A nanobody against a Microbacterium PqqD family protein

The nanobody covered a patch of the target, a PqqD family protein from an unclassified Microbacterium, where a short strand and its flanking loops lay beside helices. All structures and binding outcomes here came from computation, and none from experiment.

Target sequence: MTAGFRVTDRVGVIDEGEVLYAATLPRGPIVVLEGTAALVWREACSGPADTLVERITPLVDAGSIDIAGSVTTFMEDLVARGLLERT

Starting nanobody: QVQLQESGGGLVQAGGSLRLSCAASRSVYSIDLANWYRQPPGMQRELVATITNDDITNYADSVKGRFTISRDRARNTVYLQMNSLKPEDTGVYYCNALISETSWGLRVFYWGQGTQVTVSS

Here is the predicted structure of the unmutated complex.
């Protein structure tokens, strides 16, 4: 299966560049994404899942942080919240 | 997910005091913004007080000088100290908070379930 992500049906998204807002309509909690969170969301929705970590790594300050683990955990959270789904 | 739980409401005579608490159900990265709202009987929910991550506070004119919003970062808890209570302060008080759950800029607005405040004359 071509692994990727898409915005789940009934999720509203407002992307204002610096800030991205998402919520399951009509009454889900409003999620506010900035910085790395917004970046990862946009990259996840616009390219293959299997290259996501490679695409994110040069765009963030990696330091000693486990980028792959952090991205994986973050994406699992977005899926668990029903905001994104795997394709 | 995080849950917010209000407590400290009840019945009090006019001129009395109450202290409301709003606690997050687990440790969070930060509470970036917290609000207290109230809904008087038969009326719309209205903003009462705000506190930012930098501890900047704002109050509705109707409560200024009587109410104080504060927080305890270690306990992930926000407070509303209500003094000189009036019957018109009666209503359901709701906590609302913008919570950073990670250091990555993921923030979520949560609402509590509300606590009843009744001020008798």
């Amino acid at each position: 299966m071509t692994a990727g992500f898409r915005v789940t049906d009934r999720v509203g998204v407002i992307d204002e560049g610096e800030v991205l807002y998402a919520a399951t309509l009509p009454r889900g909690p409003i999620v506010v994404l900035e910085g790395t969170a917004a970046l990862v969301w946009r990259e996840a929705c616009s390219g293959p899942a299997d290259t996501l970590v490679e695409r994110i790594t040069p765009l963030v300050d990696a330091g000693s942080i486990d980028i792959a683990g952090s991205v994986t955990t973050f994406m699992e959270d977005l899926v668990a919240r029903g905001l994104l789904e795997r394709t | 997910q995080v849950q917010l739980q209000e407590s400290g409401g009840g019945l009090v005579q006019a001129g009395g005091s109450l202290r409301l608490s709003c606690a997050a159900s687990r440790s969070v990265y930060s509470i970036d913004l917290a609000n207290w709202y109230r809904q008087p009987p038969g009326m719309q929910r209205e903003l009462v007080a705000t506190i930012t991550n930098d501890d900047i506070t704002n109050y509705a004119d109707s409560v200024k000088g009587r109410f104080t919003i504060s927080r305890d970062r270690a306990r992930n808890t926000v407070y509303l100290q209500m003094n000189s209570l009036k019957p018109e302060d009666t209503g359901v008080y709701y906590c609302n908070a913008l919570i950073s759950e990670t250091s990555w800029g993921l923030r979520v607005f949560y609402w509590g379930q509300g606590t009843q405040v009744t001020v008798s004359s």

Residues were numbered sequentially along each chain, not by an antibody scheme. The binder engaged through CDR3, which ran along target Ile30 to Glu34 and reached the helical residues Thr36, Ser70, Val71, Phe74 and Arg81, the last through a salt bridge from binder Glu101. Below, residues 98 to 110 belong to that CDR3 and all others to the target. Each candidate was built on the incumbent, the best design up to that point.

Candidate 1. The predicted affinity of G105K came out behind that of the starting design. Gly105 had only grazed target Val32 and Ala37, and with lysine the binder could not be placed reliably. A long, charged side chain may not have fitted so close to the target.

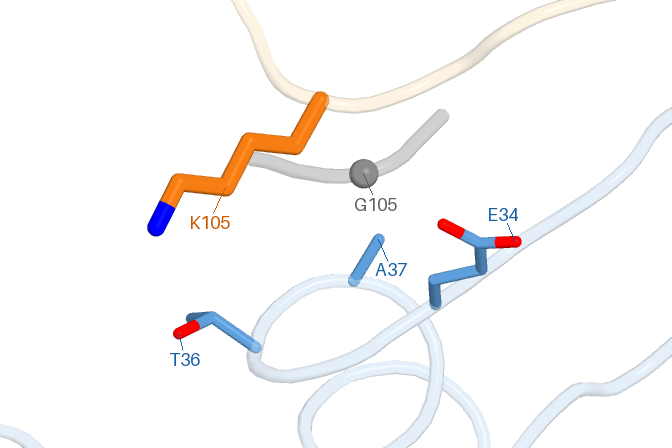
G105K near target Glu34, Thr36 and Ala37, with the old side chain in gray, the new one in orange and target residues in blue. The close-ups each come from a single predicted structure, whose polar contacts are dashed; the text goes by what most predictions agree on, which may be fewer bonds.

Candidate 2. G105A in the binder weakened predicted binding. Even a methyl group near Val32 and Ala37 left the binding mode uncertain. This suggested that the loop needed glycine's small size or its freedom of backbone conformation.

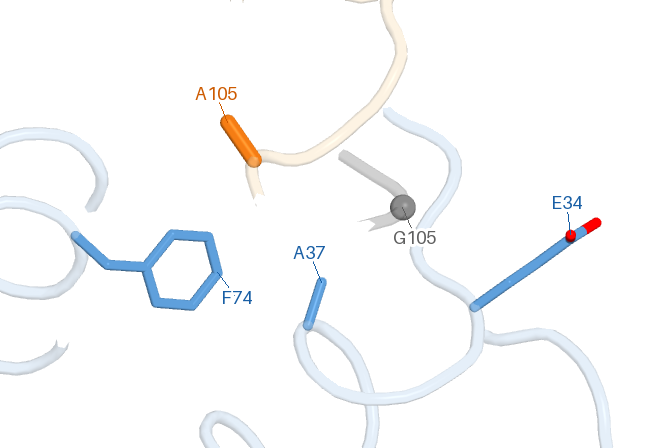
G105A laid onto the earlier design's pose, with target Glu34, Ala37 and Phe74.

Candidate 3. When introduced into the binder, W104K impaired modelled binding. Trp104 had rested against Thr36, Ser70, Val71 and Phe74, while the lysine variant found no dependable position. A narrow, charged chain was probably a poor substitute for a broad indole on this uncharged helical surface.

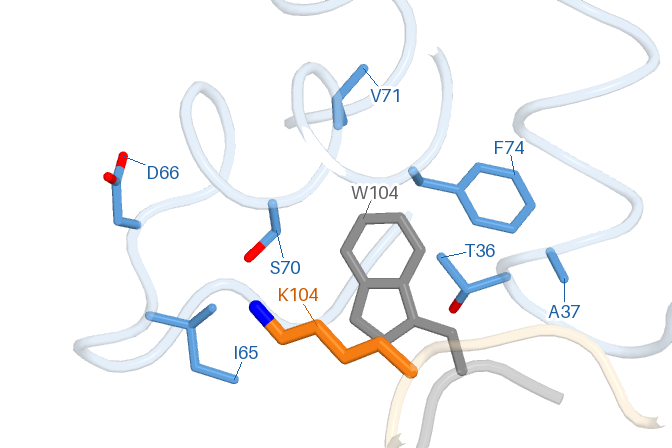
W104K laid onto the earlier design's pose, with target Thr36, Ser70, Val71 and Phe74.

Candidate 4. Versus the incumbent, L98T/F109W was predicted to bind worse. Leu98 had brushed Val32, and Phe109 had leaned on the same valine while forming a backbone hydrogen bond with Ile30. The variant gave no trustworthy complex. Both mutations altered the nonpolar cover of Val32, so neither could be singled out.

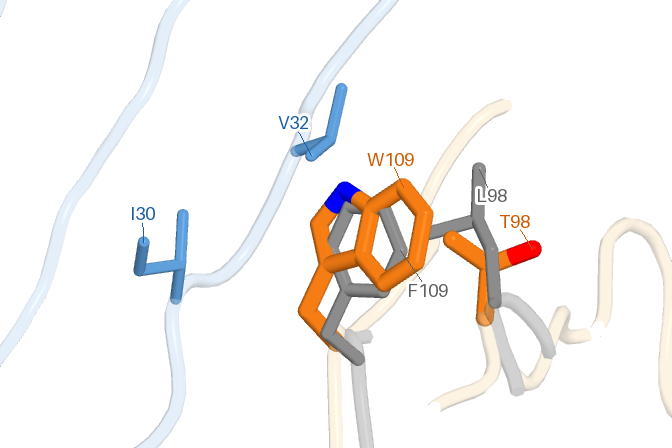
L98T/F109W with target Ile30 and Val32.

Candidate 5. The computed affinity of R107Y came out about even with the incumbent's. Tyrosine kept the backbone hydrogen bond to Val32 and replaced the salt bridge to Glu34 with a hydrogen bond and packing against that glutamate. Binder Leu106 lost contact with Leu33. The positive charge appeared dispensable, but the starting design stayed in place.

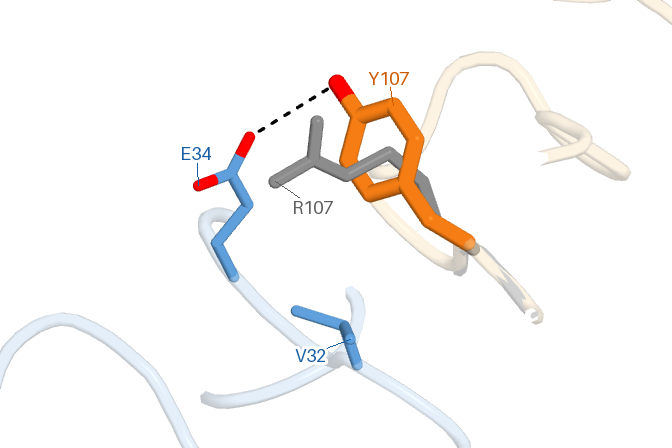
R107Y with target Val32 and Glu34.

Candidate 6. V108L weakened predicted binding. Val108 had sat against target Val31, and with leucine no convincing arrangement emerged. Valine is compact and favors an extended backbone, so the longer leucine may have crowded the site or unsettled the strand pairing on either side.

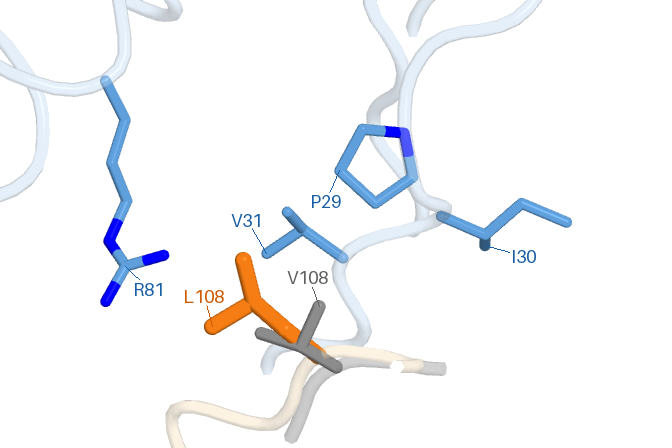
V108L with target Pro29, Ile30, Val31 and Arg81.

Candidate 7. R107S improved modelled binding to the target. Serine gave up the Glu34 salt bridge but retained the backbone bond to Val32. Binder Trp104 gained a backbone hydrogen bond with Thr36 and Phe109 gained packing on Ile30, although Leu106 again lost Leu33. A small side chain may have let the loop settle more closely. R107S was carried forward.

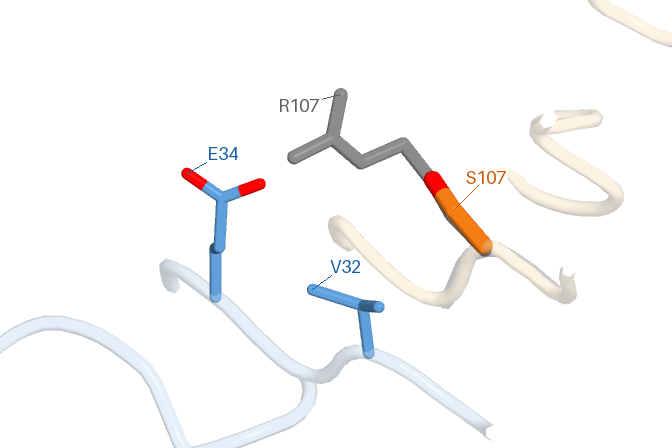
R107S with target Val32 and Glu34.

Candidate 8. Versus the new incumbent, S100A/F109W was expected to bind better. Position 100 made no lasting target contact as serine or alanine. Trp109 kept the backbone bond and packing with Ile30 but lost Val32, so the contacts did not explain the gain, and neither mutation could take the credit alone. Tryptophan was at least tolerated here, which cast suspicion on L98T in candidate 4, though the background differed. Both mutations were kept.

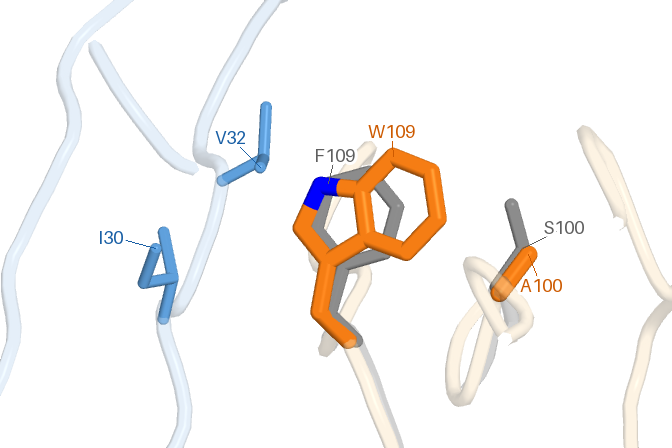
S100A/F109W with target Ile30 and Val32.

Candidate 9. The predicted affinity of L106Y came out ahead. Leucine had touched Val31 and Phe74. Tyrosine held both, added packing on Leu33, Asp77 and Leu78, and hydrogen-bonded to Asp77 and Arg81. A ring tipped with a hydroxyl seemed well matched to this hydrophobic site with a charged rim. Elsewhere, binder Trp104 traded Val71 for Ala37, Val108 traded Pro29 for Arg81, and Tyr110 gained a hydrogen bond to Arg81. This candidate became the incumbent.

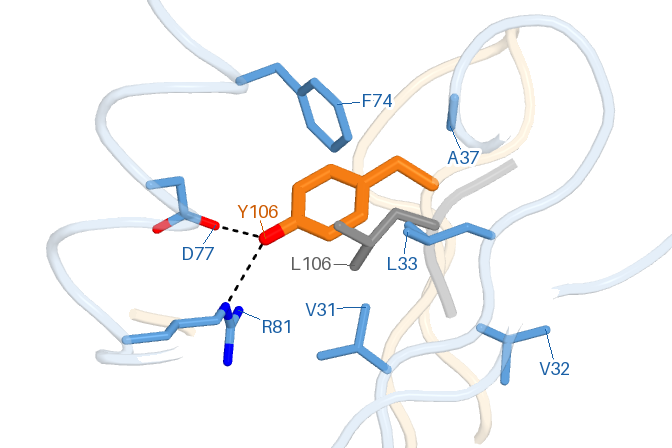
L106Y with target Val31, Leu33, Phe74, Asp77 and Arg81.

Candidate 10. V108W sharply weakened predicted binding. Val108 by then lay against Val31 and Arg81, and the tryptophan variant could not be docked with any certainty. As with leucine, the likeliest reading was too much bulk for the space beside the target strand.

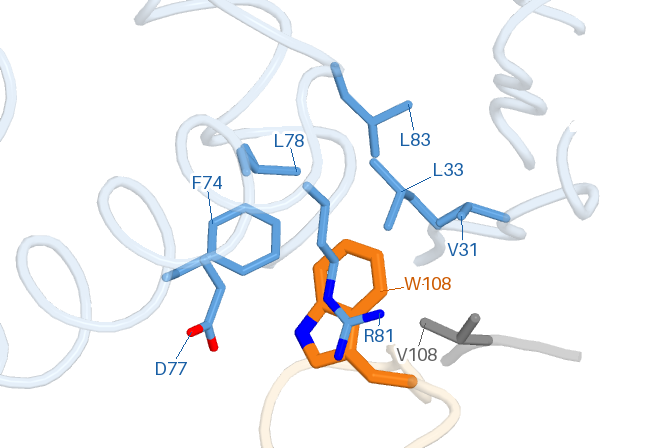
V108W with target Val31, Phe74, Asp77, Leu78 and Arg81.

Candidate 11. When introduced together, Y106E/S107W greatly impaired modelled binding, and the complex was left unresolved. Glutamate removed the ring from the Val31, Leu33 and Phe74 site and would have brought negative charge near Asp77. Tryptophan added bulk where serine had paired its backbone with Val32. Since tyrosine had been tolerated at 107, Y106E was the stronger suspect, but it was not tested alone.

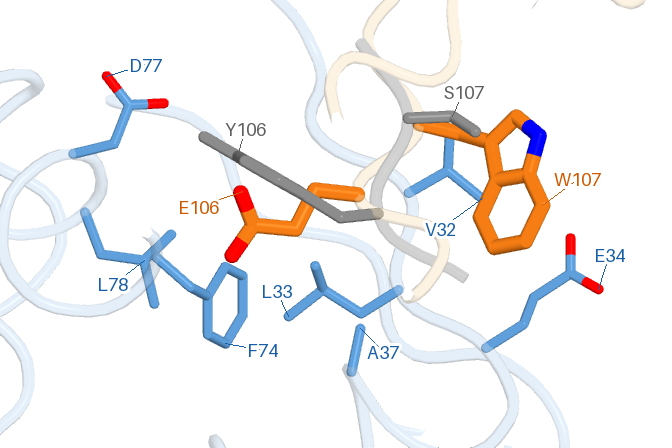
Y106E/S107W laid onto the earlier design's pose, with target Val32, Leu33, Glu34, Phe74 and Asp77.

Candidate 12. Versus the incumbent, V108D was predicted to bind far worse. Valine's contacts with Val31 and Arg81 gave way to an ill-defined complex, even though aspartate might have paired with the arginine. Placing a carboxylate against Val31 was probably costly, so small size alone did not seem to suffice.

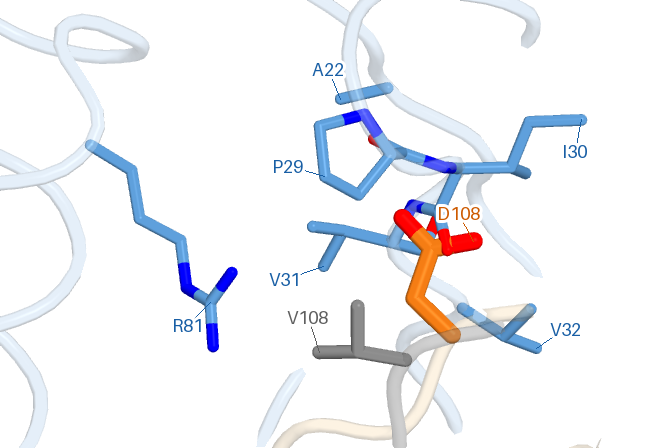
V108D laid onto the earlier design's pose, with target Pro29, Val31 and Arg81.

Candidate 13. The computed affinity of Y106S/S107P came out far behind, with no credible placement on the target. Serine was too short to replace the tyrosine's reach from Val31 to Asp77. Proline lacks an amide hydrogen and could have broken the backbone pairing with Val32. Either mutation might have been responsible.

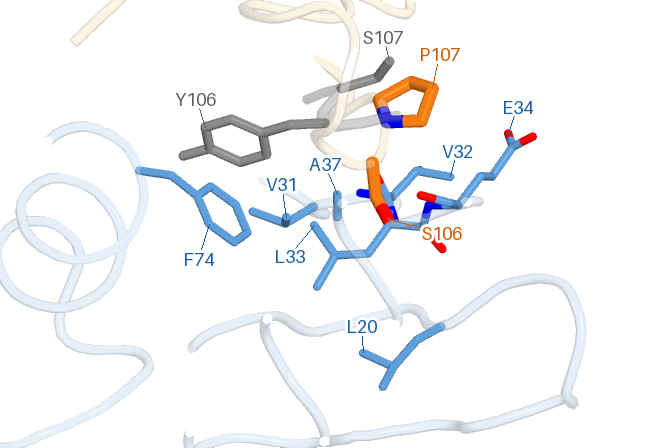
Y106S/S107P laid onto the earlier design's pose, with target Val31, Val32, Leu33 and Phe74.

Candidate 14. G105E greatly weakened predicted binding. Glutamate preserved the backbone bond that Gly105 now made with Glu34, and added hydrogen bonds to the side chain and backbone of Thr36. However, binder Trp104 lost its backbone bond with Ala37, Tyr106 lost Leu78 and Val108 lost Arg81. Taken with lysine and alanine, this suggested that a side chain here displaced the loop at a cost that new bonds did not repay.

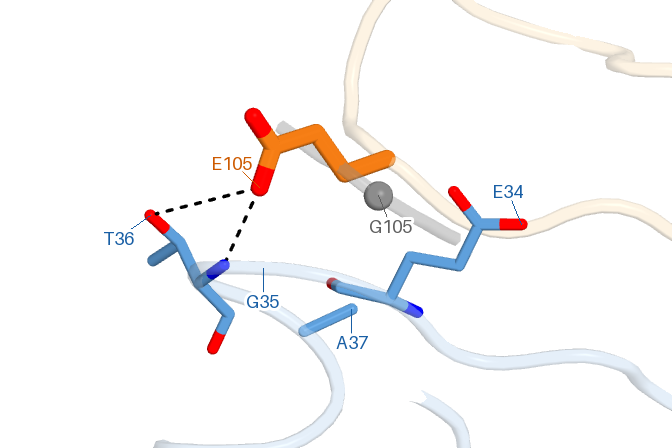
G105E with target Glu34, Gly35, Thr36 and Ala37.

Candidate 15. Y110E severely impaired modelled binding. Tyr110 had hydrogen-bonded to Arg81, and the glutamate variant yielded no reliable structure of the complex. An opposite charge was no substitute, perhaps because glutamate could not present an oxygen where tyrosine had.

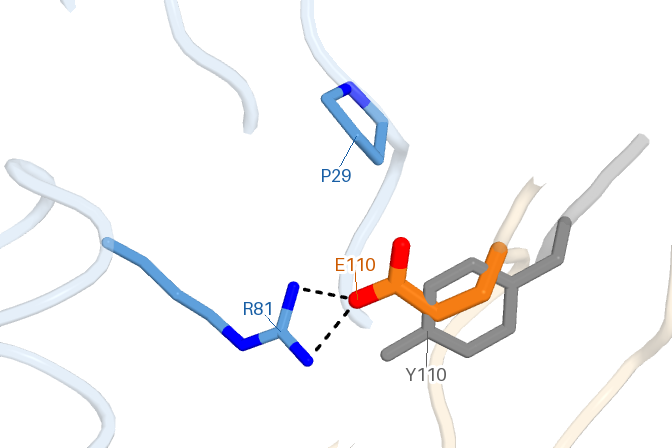
Y110E with target Pro29 and Arg81.

Candidate 16. Versus the incumbent, Y106N was expected to bind far worse. Asparagine touched only Phe74, losing the rest of the tyrosine's packing and its hydrogen bonds to Asp77 and Arg81. Binder Val108 also lost Arg81, and Glu101 came close to the like-charged Asp77. Trp104 regained Val71, to little apparent benefit. A short polar group seemed unable to fill the site or reach its rim.

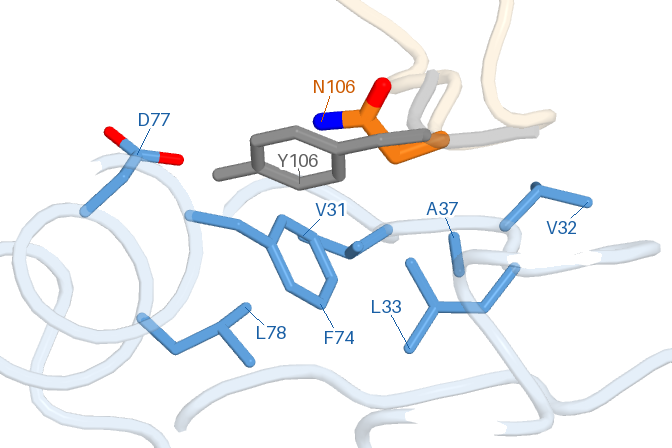
Y106N with target Val31, Leu33, Phe74, Asp77 and Leu78.

Candidate 17. The predicted affinity of Y110F came out far behind the incumbent's, and the binder's position became uncertain. Phenylalanine kept the ring and removed only the hydroxyl, which pointed to the hydrogen bond with Arg81 as important. Together with Y110E, it suggested that the oxygen had to be held at tyrosine's distance and angle.

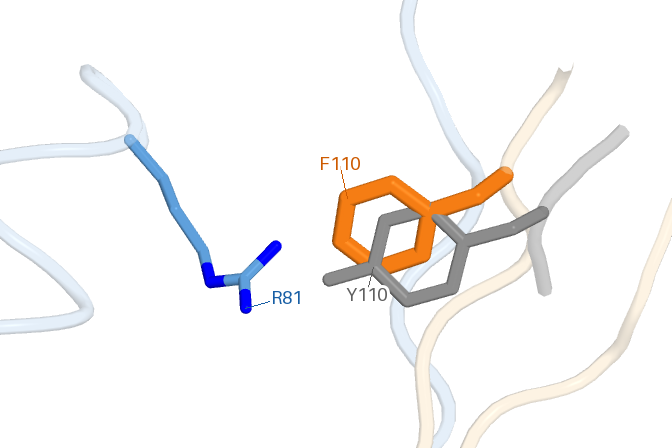
Y110F with target Arg81.

The best design overall was candidate 9, carrying S100A/L106Y/R107S/F109W. It had a confidently modelled interface and was predicted to bind far better than the starting nanobody.

Final nanobody: QVQLQESGGGLVQAGGSLRLSCAASRSVYSIDLANWYRQPPGMQRELVATITNDDITNYADSVKGRFTISRDRARNTVYLQMNSLKPEDTGVYYCNALIAETSWGYSVWYWGQGTQVTVSS

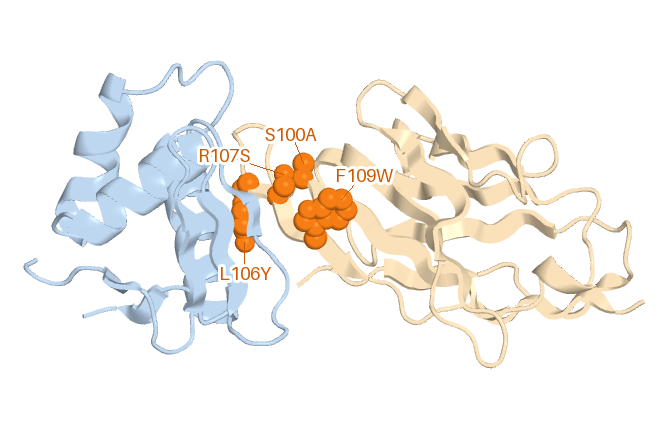
The whole final complex, with the target in pale blue, the binder in pale orange and side chains that differ from the start as orange spheres.

On this target, the predictions favored a CDR3 that paired its backbone with the target's, through Trp104 to Ala37, Gly105 to Glu34, Ser107 to Val32 and Trp109 to Ile30. Two aromatic side chains covered the helical face: Trp104 over Thr36, Ala37, Ser70 and Phe74, and Tyr106 spanning the hydrophobic site around Val31, Leu33 and Leu78 to reach Asp77 and Arg81. Target Arg81 was also held by the charge of Glu101, the hydroxyl of Tyr110 and the compact, nonpolar Val108. Glycine was preferred at 105 and serine at 107, with no need for a salt bridge to Glu34, while Leu98 and an aromatic at 109 covered Val32 and Ile30.

The predictions argued against lysine at 104, any of the side chains tried at 105, short polar residues at 106, added bulk or negative charge at 108, and loss of the tyrosine at 110. Threonine at 98 and tryptophan or proline at 107 remained suspect, having been seen only in double mutants.